User: This minibinder covers a surface made of a helix, an exposed strand and the start of another helix on a Roadblock/LAMTOR2 domain-containing protein from Euryarchaeota.

Target: MREDILIKHLRNLTLENNKIKDAFIMGVDGLLIAVMEKKEDNQKIAARMAGVIDVARRIENRLPDALSVTVSNGKIIALPISDNFLVVVIADKDINSYSVIKLIDKNKDNILGMIEKREFNDLYSFNPTEVEGLDI

Starting binder: SKEEAFKELLRLLKKFGFELLIIIFRIENGKIYLIVVRDGRVTVFENLSEEEAEKLAKEVEEEFQ

Computed backbone of the complex, before any changes:
């Protein structure tokens, strides 16, 4: 992953369709989990998508299976992959929203496994100096 | 309520400063439902096959342009 297998997987998804411009993973609460590139806009988009997803959940009395938002200059496609996480894709306006949904759905179990493995590694990646400084 | 949730969605849309089209996808028992939200109106398409849902979503998105 050299650096991060989750981010590498997101990049590979974008390479399958050149109309996909960005992708990231967020919590349903708006927390960014993994981004391909540091962009201030991703945090703003994530916060707005958390609001949209929450309202959509109230409309359906459950998380939607997917959601697309079409704006004047593009599409934002969100797919809940668990109760806690979304994959968000930012794409050109003329992309086929349903084909993106199917692409993500095909990959969602792998993405979830990578998130869980990443969270496990974060729990056990203590700085040795910090651990020795704790009264454990 | 659903009515309060739709009003909140409209408020969020205005806050974003966009004219927006939102399509909510729901899959239930192998059938697809599209909830299309645009301009304060909600249209529900029920019991769609995958092919029907893909075609209809594309048509709705093209009409939005």
């Amino acid at each position: 992953m050299r650096e991060d297998i989750l981010i590498k997987h997101l990049r590979n998804l974008t390479l399958e369709n050149n109309k996909i411009k960005d992708a990231f993973i967020m919590g349903v609460d708006g927390l960014l989990i993994a981004v391909m590139e540091k962009k201030e806009d991703n945090q703003k988009i994530a916060a707005r998508m958390a609001g949209v997803i929450d309202v959509a959940r109230r409309i359906e009395n459950r998380l939607p299976d997917a959601l697309s938002v079409t704006v004047s200059n593009g599409k934002i496609i969100a797919l809940p992959i668990s109760d806690n996480f979304l994959v968000v894709v930012i794409a050109d306006k003329d992309i086929n929203s349903y084909s993106v949904i199917k692409l993500i759905d095909k990959n969602k179990d792998n993405i979830l496994g990578m998130i869980e493995k990443r969270e496990f590694n974060d729990l056990y990646s203590f700085n040795p100096t910090e651990v020795e400084g704790l009264d454990i | 309520s659903k009515e309060e949730a739709f009003k909140e969605l409209l408020r969020l849309l205005k806050k974003f400063g966009f004219e927006l089209l939102i399509i909510i996808f729901r899959i239930e028992n192998g059938k697809i439902y599209l909830i299309v939200v645009r301009d304060g109106r909600v249209t529900v398409f029920e019991n769609l096959s995958e092919e029907e849902a893909e075609k209809l979503a594309k048509e709705v998105e093209e009409e939005f342009q």

How do they fit together?

Expert: The binder's first helix lies along target V52, V55 and I59, its first strand pairs with target D65 to T70, and its second helix reaches target K75 and Y98. All structures and binding outcomes here are computed predictions, and none has been measured. Each mutant is built on and compared with the template, the best design so far.

User: What does F16->W do?

Expert: Binder F16, in the first helix, rests against target R48 and V52. The mutant scores level with the template, so F16 stays. Tryptophan touches the same pair, suggesting that the larger ring finds nothing extra to hold.

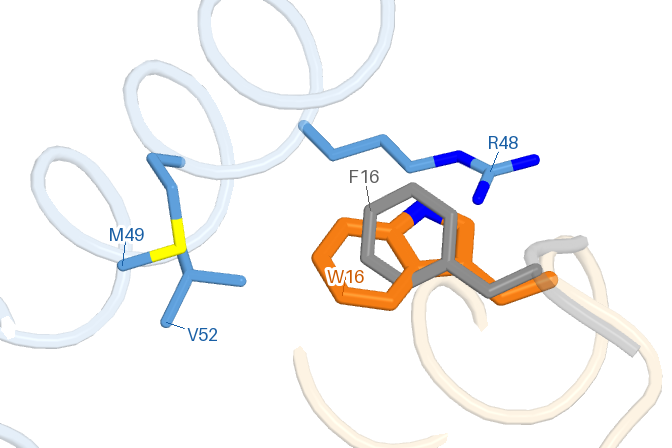
F16->W near target R48, M49 and V52, with the old side chain gray, the new one orange and target residues blue. Only one of the repeated predictions is pictured each time, with dashes for its possible hydrogen bonds; a bond that most other predictions lack is treated as absent in the text.

User: What about I32->F with E54->K?

Expert: Binder I32, in the second strand, and E54, in the second helix, both touch target Y98, and E54 hydrogen-bonds to target N96. This mutant scores far above the template and replaces it. Both new residues still meet Y98, and the N96 bond is lost. Elsewhere, binder F18 gains contact with target R48 and V52, and binder F16 forms a backbone hydrogen bond to R48. Better seating may explain the gain, but neither substitution can be credited alone.

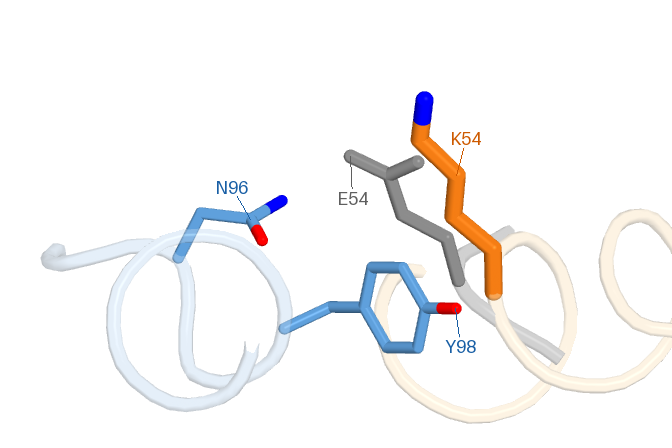
E54->K beside target N96 and Y98.

User: And F18->M?

Expert: Binder F18 sits in a loop, among target R48, V52, V69, V71 and I76. Predicted binding is far worse, so phenylalanine stays. Methionine keeps only V71, and its slimmer, flexible chain probably underfills this largely hydrophobic hollow in the current template.

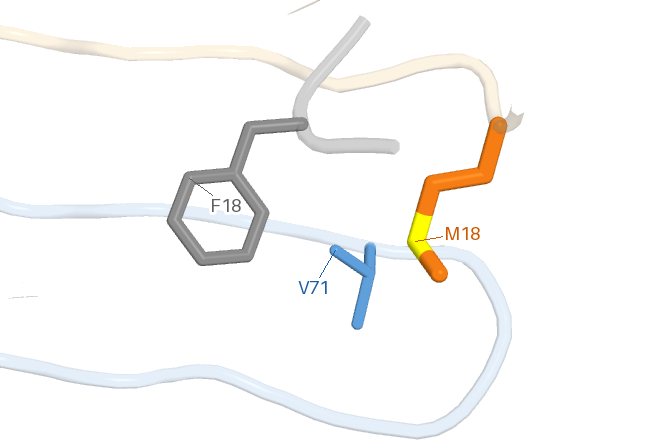
F18->M near target V71, with the old binder laid onto the new pose.

User: How does E50->L fare?

Expert: Binder E50, in the second helix, touches and hydrogen-bonds to target Y98 and forms a salt bridge with target K102. The score is about the same, and the template stands. Leucine only grazes Y98, while the binder shifts and its K2 pairs with target E60. Such new contacts may offset the lost ones.

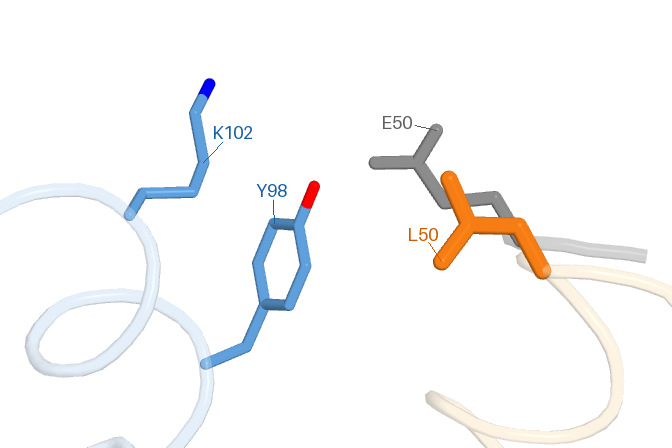
E50->L beside target Y98 and K102.

User: What happens with E8->L?

Expert: In the first helix, binder E8 lies against target V55 and forms a salt bridge with target R58. The mutant scores far below the template and is dropped. Leucine makes no lasting target contact, so the charge pair may have helped hold this helix in place.

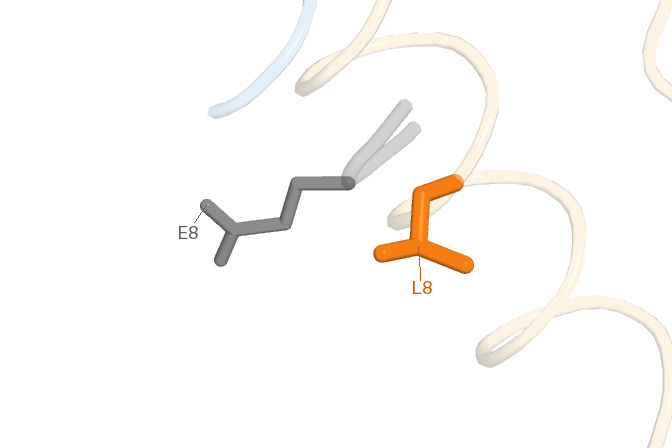
E8->L, with the old binder laid onto the new pose and no target residue near enough to draw.

User: And K2->L?

Expert: Binder K2, early in the first helix, only brushes target I59. The mutant is predicted to bind far worse, so lysine stays. Leucine has no steady partner, binder F6 loses target I59, and binder F18 loses target R48. A positive charge near target E60 may help, though K2's faint contact does not explain so large a drop.

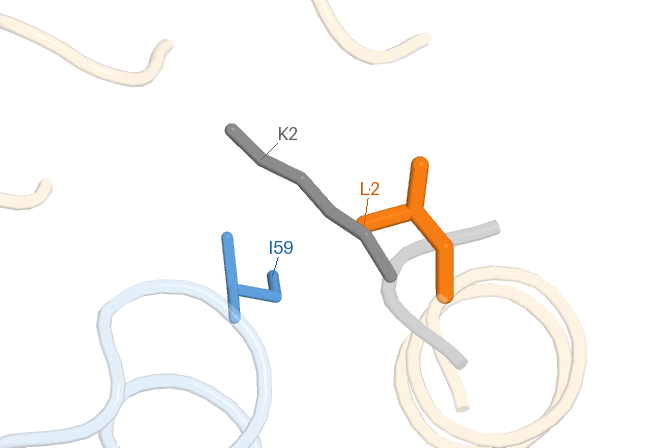
K2->L near target I59.

User: What about K2->R together with F6->Y?

Expert: Binder K2 grazes target I59, while F6, a helical turn along, presses against it. The pair scores alongside the template and is not kept. Arginine lightly touches target I59 and E60, and tyrosine holds I59, so conserving the charge and the ring seems sufficient. Binder F16 loses its backbone bond to target R48, apparently at little cost.

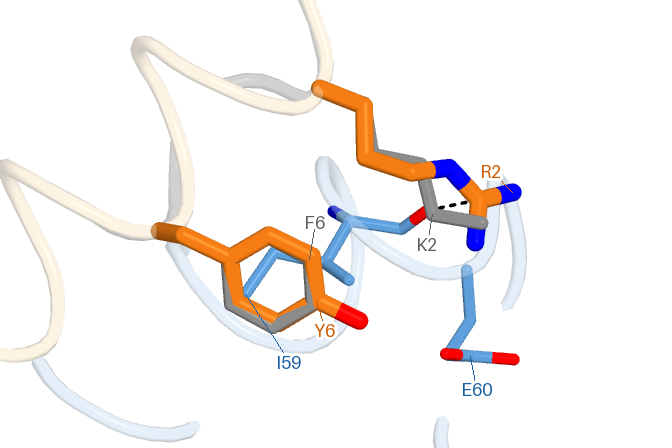
K2->R and F6->Y beside target I59 and E60.

User: What does I27->M do?

Expert: Binder I27, in the first strand, touches target D65 and makes a backbone hydrogen bond to it. The mutant is predicted to bind better and becomes the template. Methionine only skims target E60 and R62, but binder K2 gains a salt bridge with E60, and binder L12 and F18 reach target V52 and M49, respectively. The strand pairing is also offset by one residue from the start. The benefit probably comes from this rearranged fit more than from methionine's own contacts.

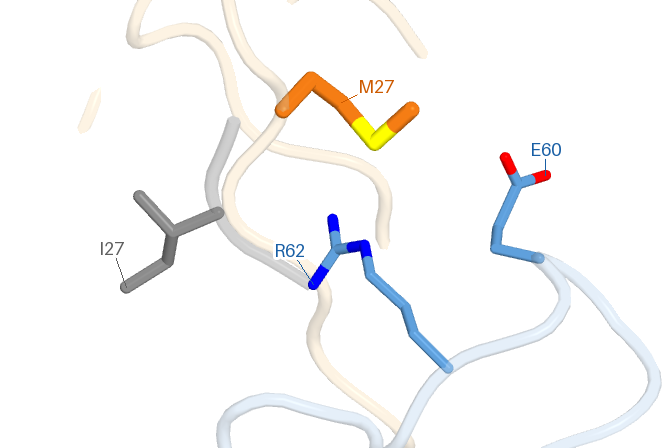
I27->M near target E60 and R62, with the old binder laid onto the new pose.

User: And R26->K with K58->E?

Expert: Binder R26, in the first strand, makes backbone hydrogen bonds to target R62 and D65, and binder K58, in the second helix, just reaches target N96. Predicted binding hardly changes, so the template stays. Lysine keeps both bonds, as expected of backbone contacts, and glutamate adds a hydrogen bond to N96 that may be too exposed to matter.

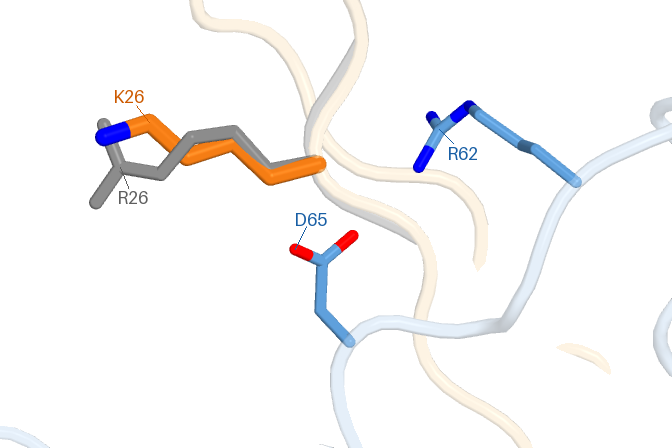
R26->K beside target R62 and D65.

User: How about M27->D?

Expert: Binder M27 makes only glancing contact with target E60 and R62. The mutant ties with the template, which keeps methionine. Aspartate merely brushes R62, supporting the idea that methionine's particular contacts contribute little.

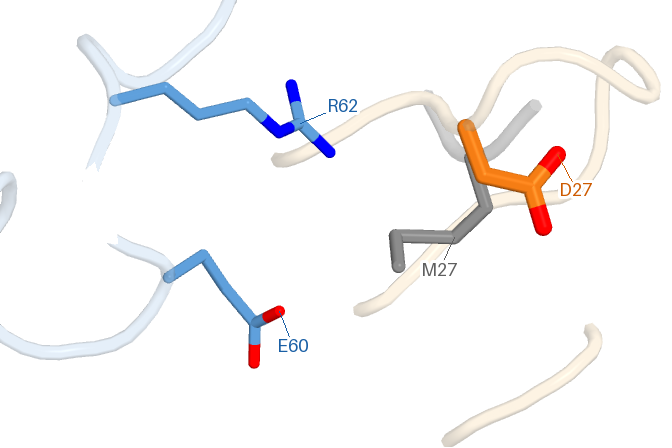
M27->D near target E60 and R62.

User: What about K58->E with F64->V?

Expert: In the second helix, binder K58 grazes target N96, and binder F64 makes a backbone hydrogen bond to target K93. The score holds steady, and neither is adopted. Glutamate bonds to N96, while valine only skims target T70 and K93. Binder Q65 gains a bond to K93's backbone, possibly compensating.

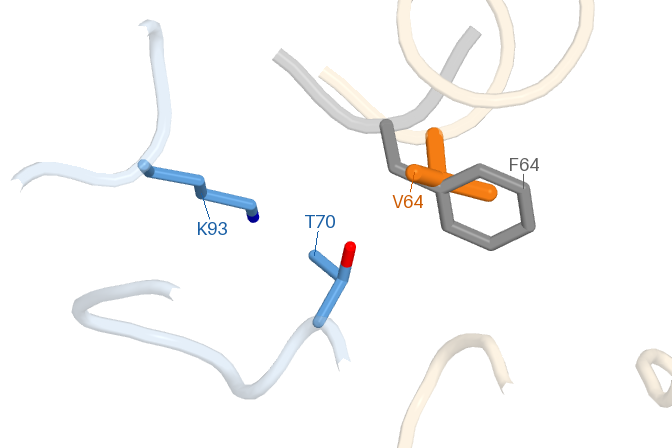
F64->V near target T70 and K93.

User: And A53->Q?

Expert: Binder A53, in the second helix, scarcely reaches target Y98. There is no real change in predicted binding, and alanine stays. Glutamine's contact is just as faint, suggesting a position on the fringe of the interface.

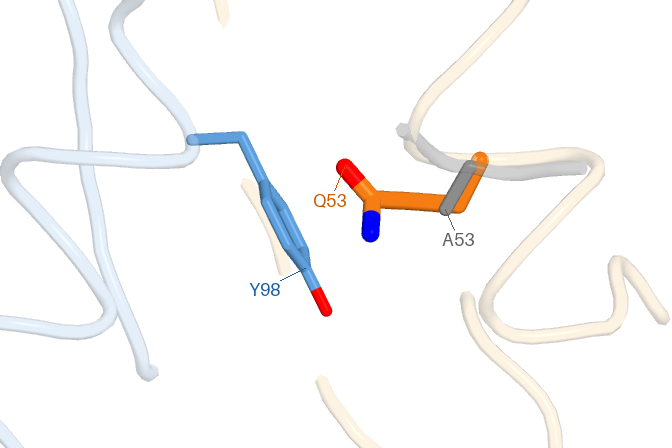
A53->Q near target Y98.

User: What does Y33->F do?

Expert: Binder Y33, in the second strand, leans on target E60. The mutant scores on a par with the template and is set aside. Phenylalanine keeps E60 and adds target I59, so the hydroxyl appears dispensable.

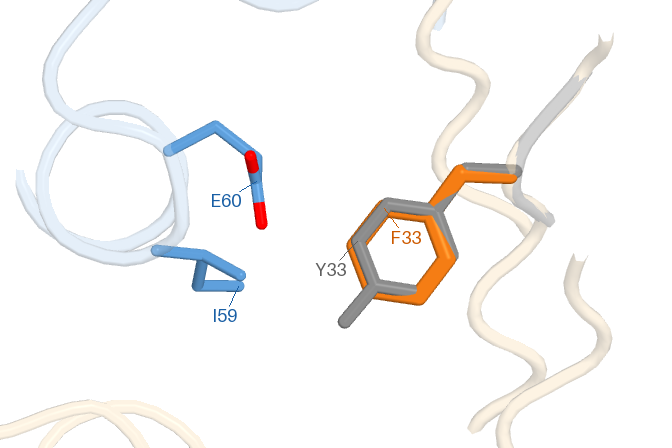
Y33->F beside target I59 and E60.

User: How do M27->R and I35->E fare together?

Expert: Binder M27 brushes target E60 and R62, while binder I35, in the second strand, rests on target I59. The mutant scores below the template and is discarded. Arginine grazes R62, and glutamate still meets I59. A charge against that hydrophobic side chain could be costly, as could two neighboring arginines, and the effects cannot be separated.

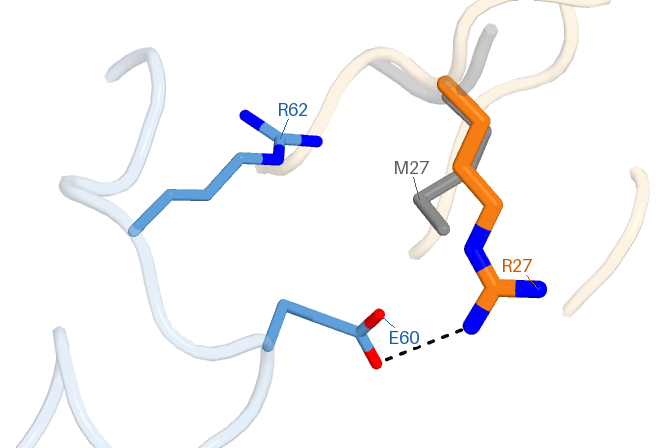
M27->R near target E60 and R62.

User: What about I22->R?

Expert: Binder I22, in the first strand, pairs backbone to backbone with target S68. Predicted binding is worse, so isoleucine stays. Arginine keeps the pairing and adds hydrogen bonds to target S68 and S97, but it approaches the positive target K75, and binder E61 loses its bond to S68. Repulsion and competition with E61 probably outweigh the new bonds.

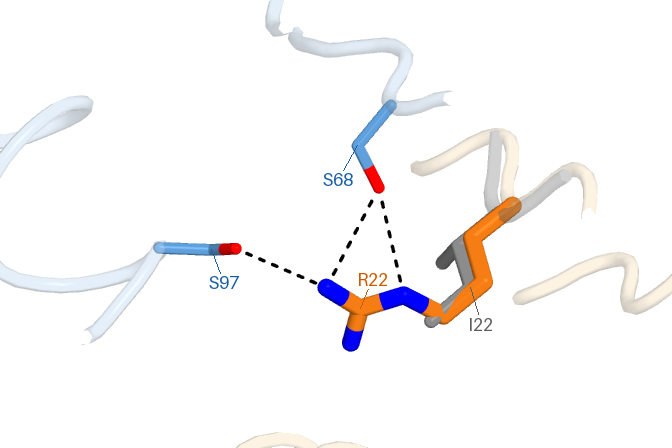
I22->R beside target S68 and S97.

User: And F16->W combined with F18->M?

Expert: Binder F16 now touches target R48, and binder F18 meets target M49, V69 and V71. Together the substitutions score about the same as the template, which is retained. Tryptophan covers R48 and target V52, while methionine keeps only V69. The larger ring may make up for methionine, which was costly alone, but the template has also changed since then.

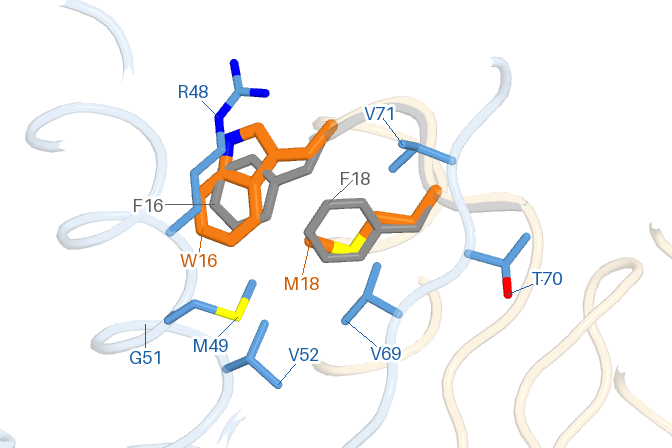
F16->W and F18->M among target R48, M49, V52, V69 and V71.

User: What does F6->Y do by itself?

Expert: Binder F6 lies against target I59. The mutant is predicted to bind about equally well and is not carried forward. Tyrosine preserves that contact, so either ring seems to serve.

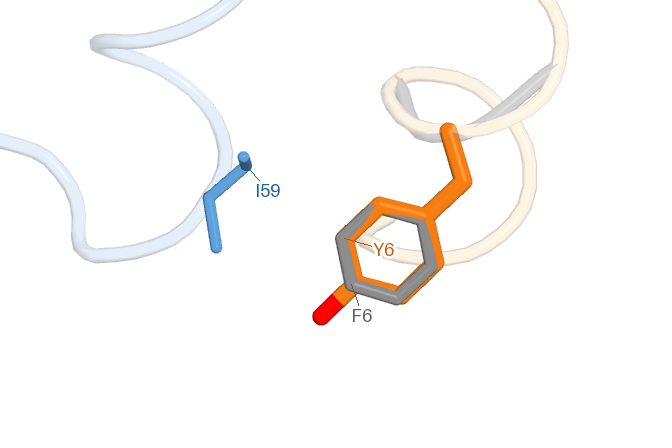
F6->Y beside target I59.

User: And L20->H?

Expert: Binder L20, in the first strand, rests on target T70 and pairs with its backbone. The mutant scores below the template, so leucine stays. Histidine keeps both contacts and adds a hydrogen bond to T70, but binder I24 loses target Y98 and binder F64 loses its bond to target K93. The new bond may not repay those losses and the cost of drawing a polar ring out of water.

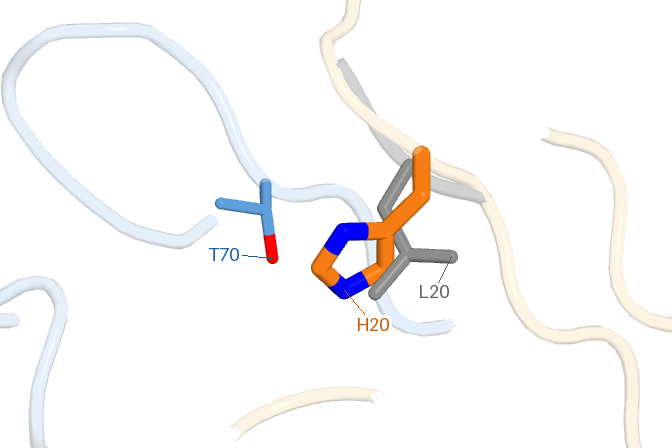
L20->H beside target T70.

User: Which design is best overall?

Expert: The one carrying I27->M, I32->F and E54->K. It is predicted to bind far better than the start, with a confidently modelled interface.

Final binder: SKEEAFKELLRLLKKFGFELLIIIFRMENGKFYLIVVRDGRVTVFENLSEEEAKKLAKEVEEEFQ

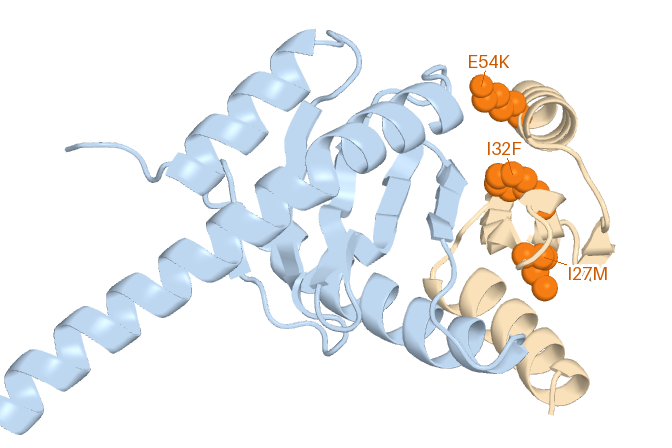
The final complex, with the target pale blue, the binder pale orange and side chains that differ from the start as orange spheres.

User: What does this target want from a binder?

Expert: The predictions favor a paired strand flanked by hydrophobic packing. Binder E19, L20, I22 and I24 bond to the backbone between target D65 and T70, and leucine at 20 and isoleucine at 22 are preferred to the polar replacements tried. Binder F6, L9, L12, F25 and I35 cover target V52, V55 and I59 with nonpolar side chains. Aromatic rings suit binder positions 6, 16 and 18, with phenylalanine the safer choice at 18.

Around that core, they favor complementary charges: a positive residue at binder position 2 near target E60, glutamate at 8 near target R58, and binder E61 against target K75. Binder F32 and K54 are supported as a pair, and methionine or aspartate serves at 27.

The changes to avoid are leucine at binder positions 2 or 8, a positive charge beside target K75, and possibly a charge against target I59. An added hydrogen bond is no assurance of better predicted binding.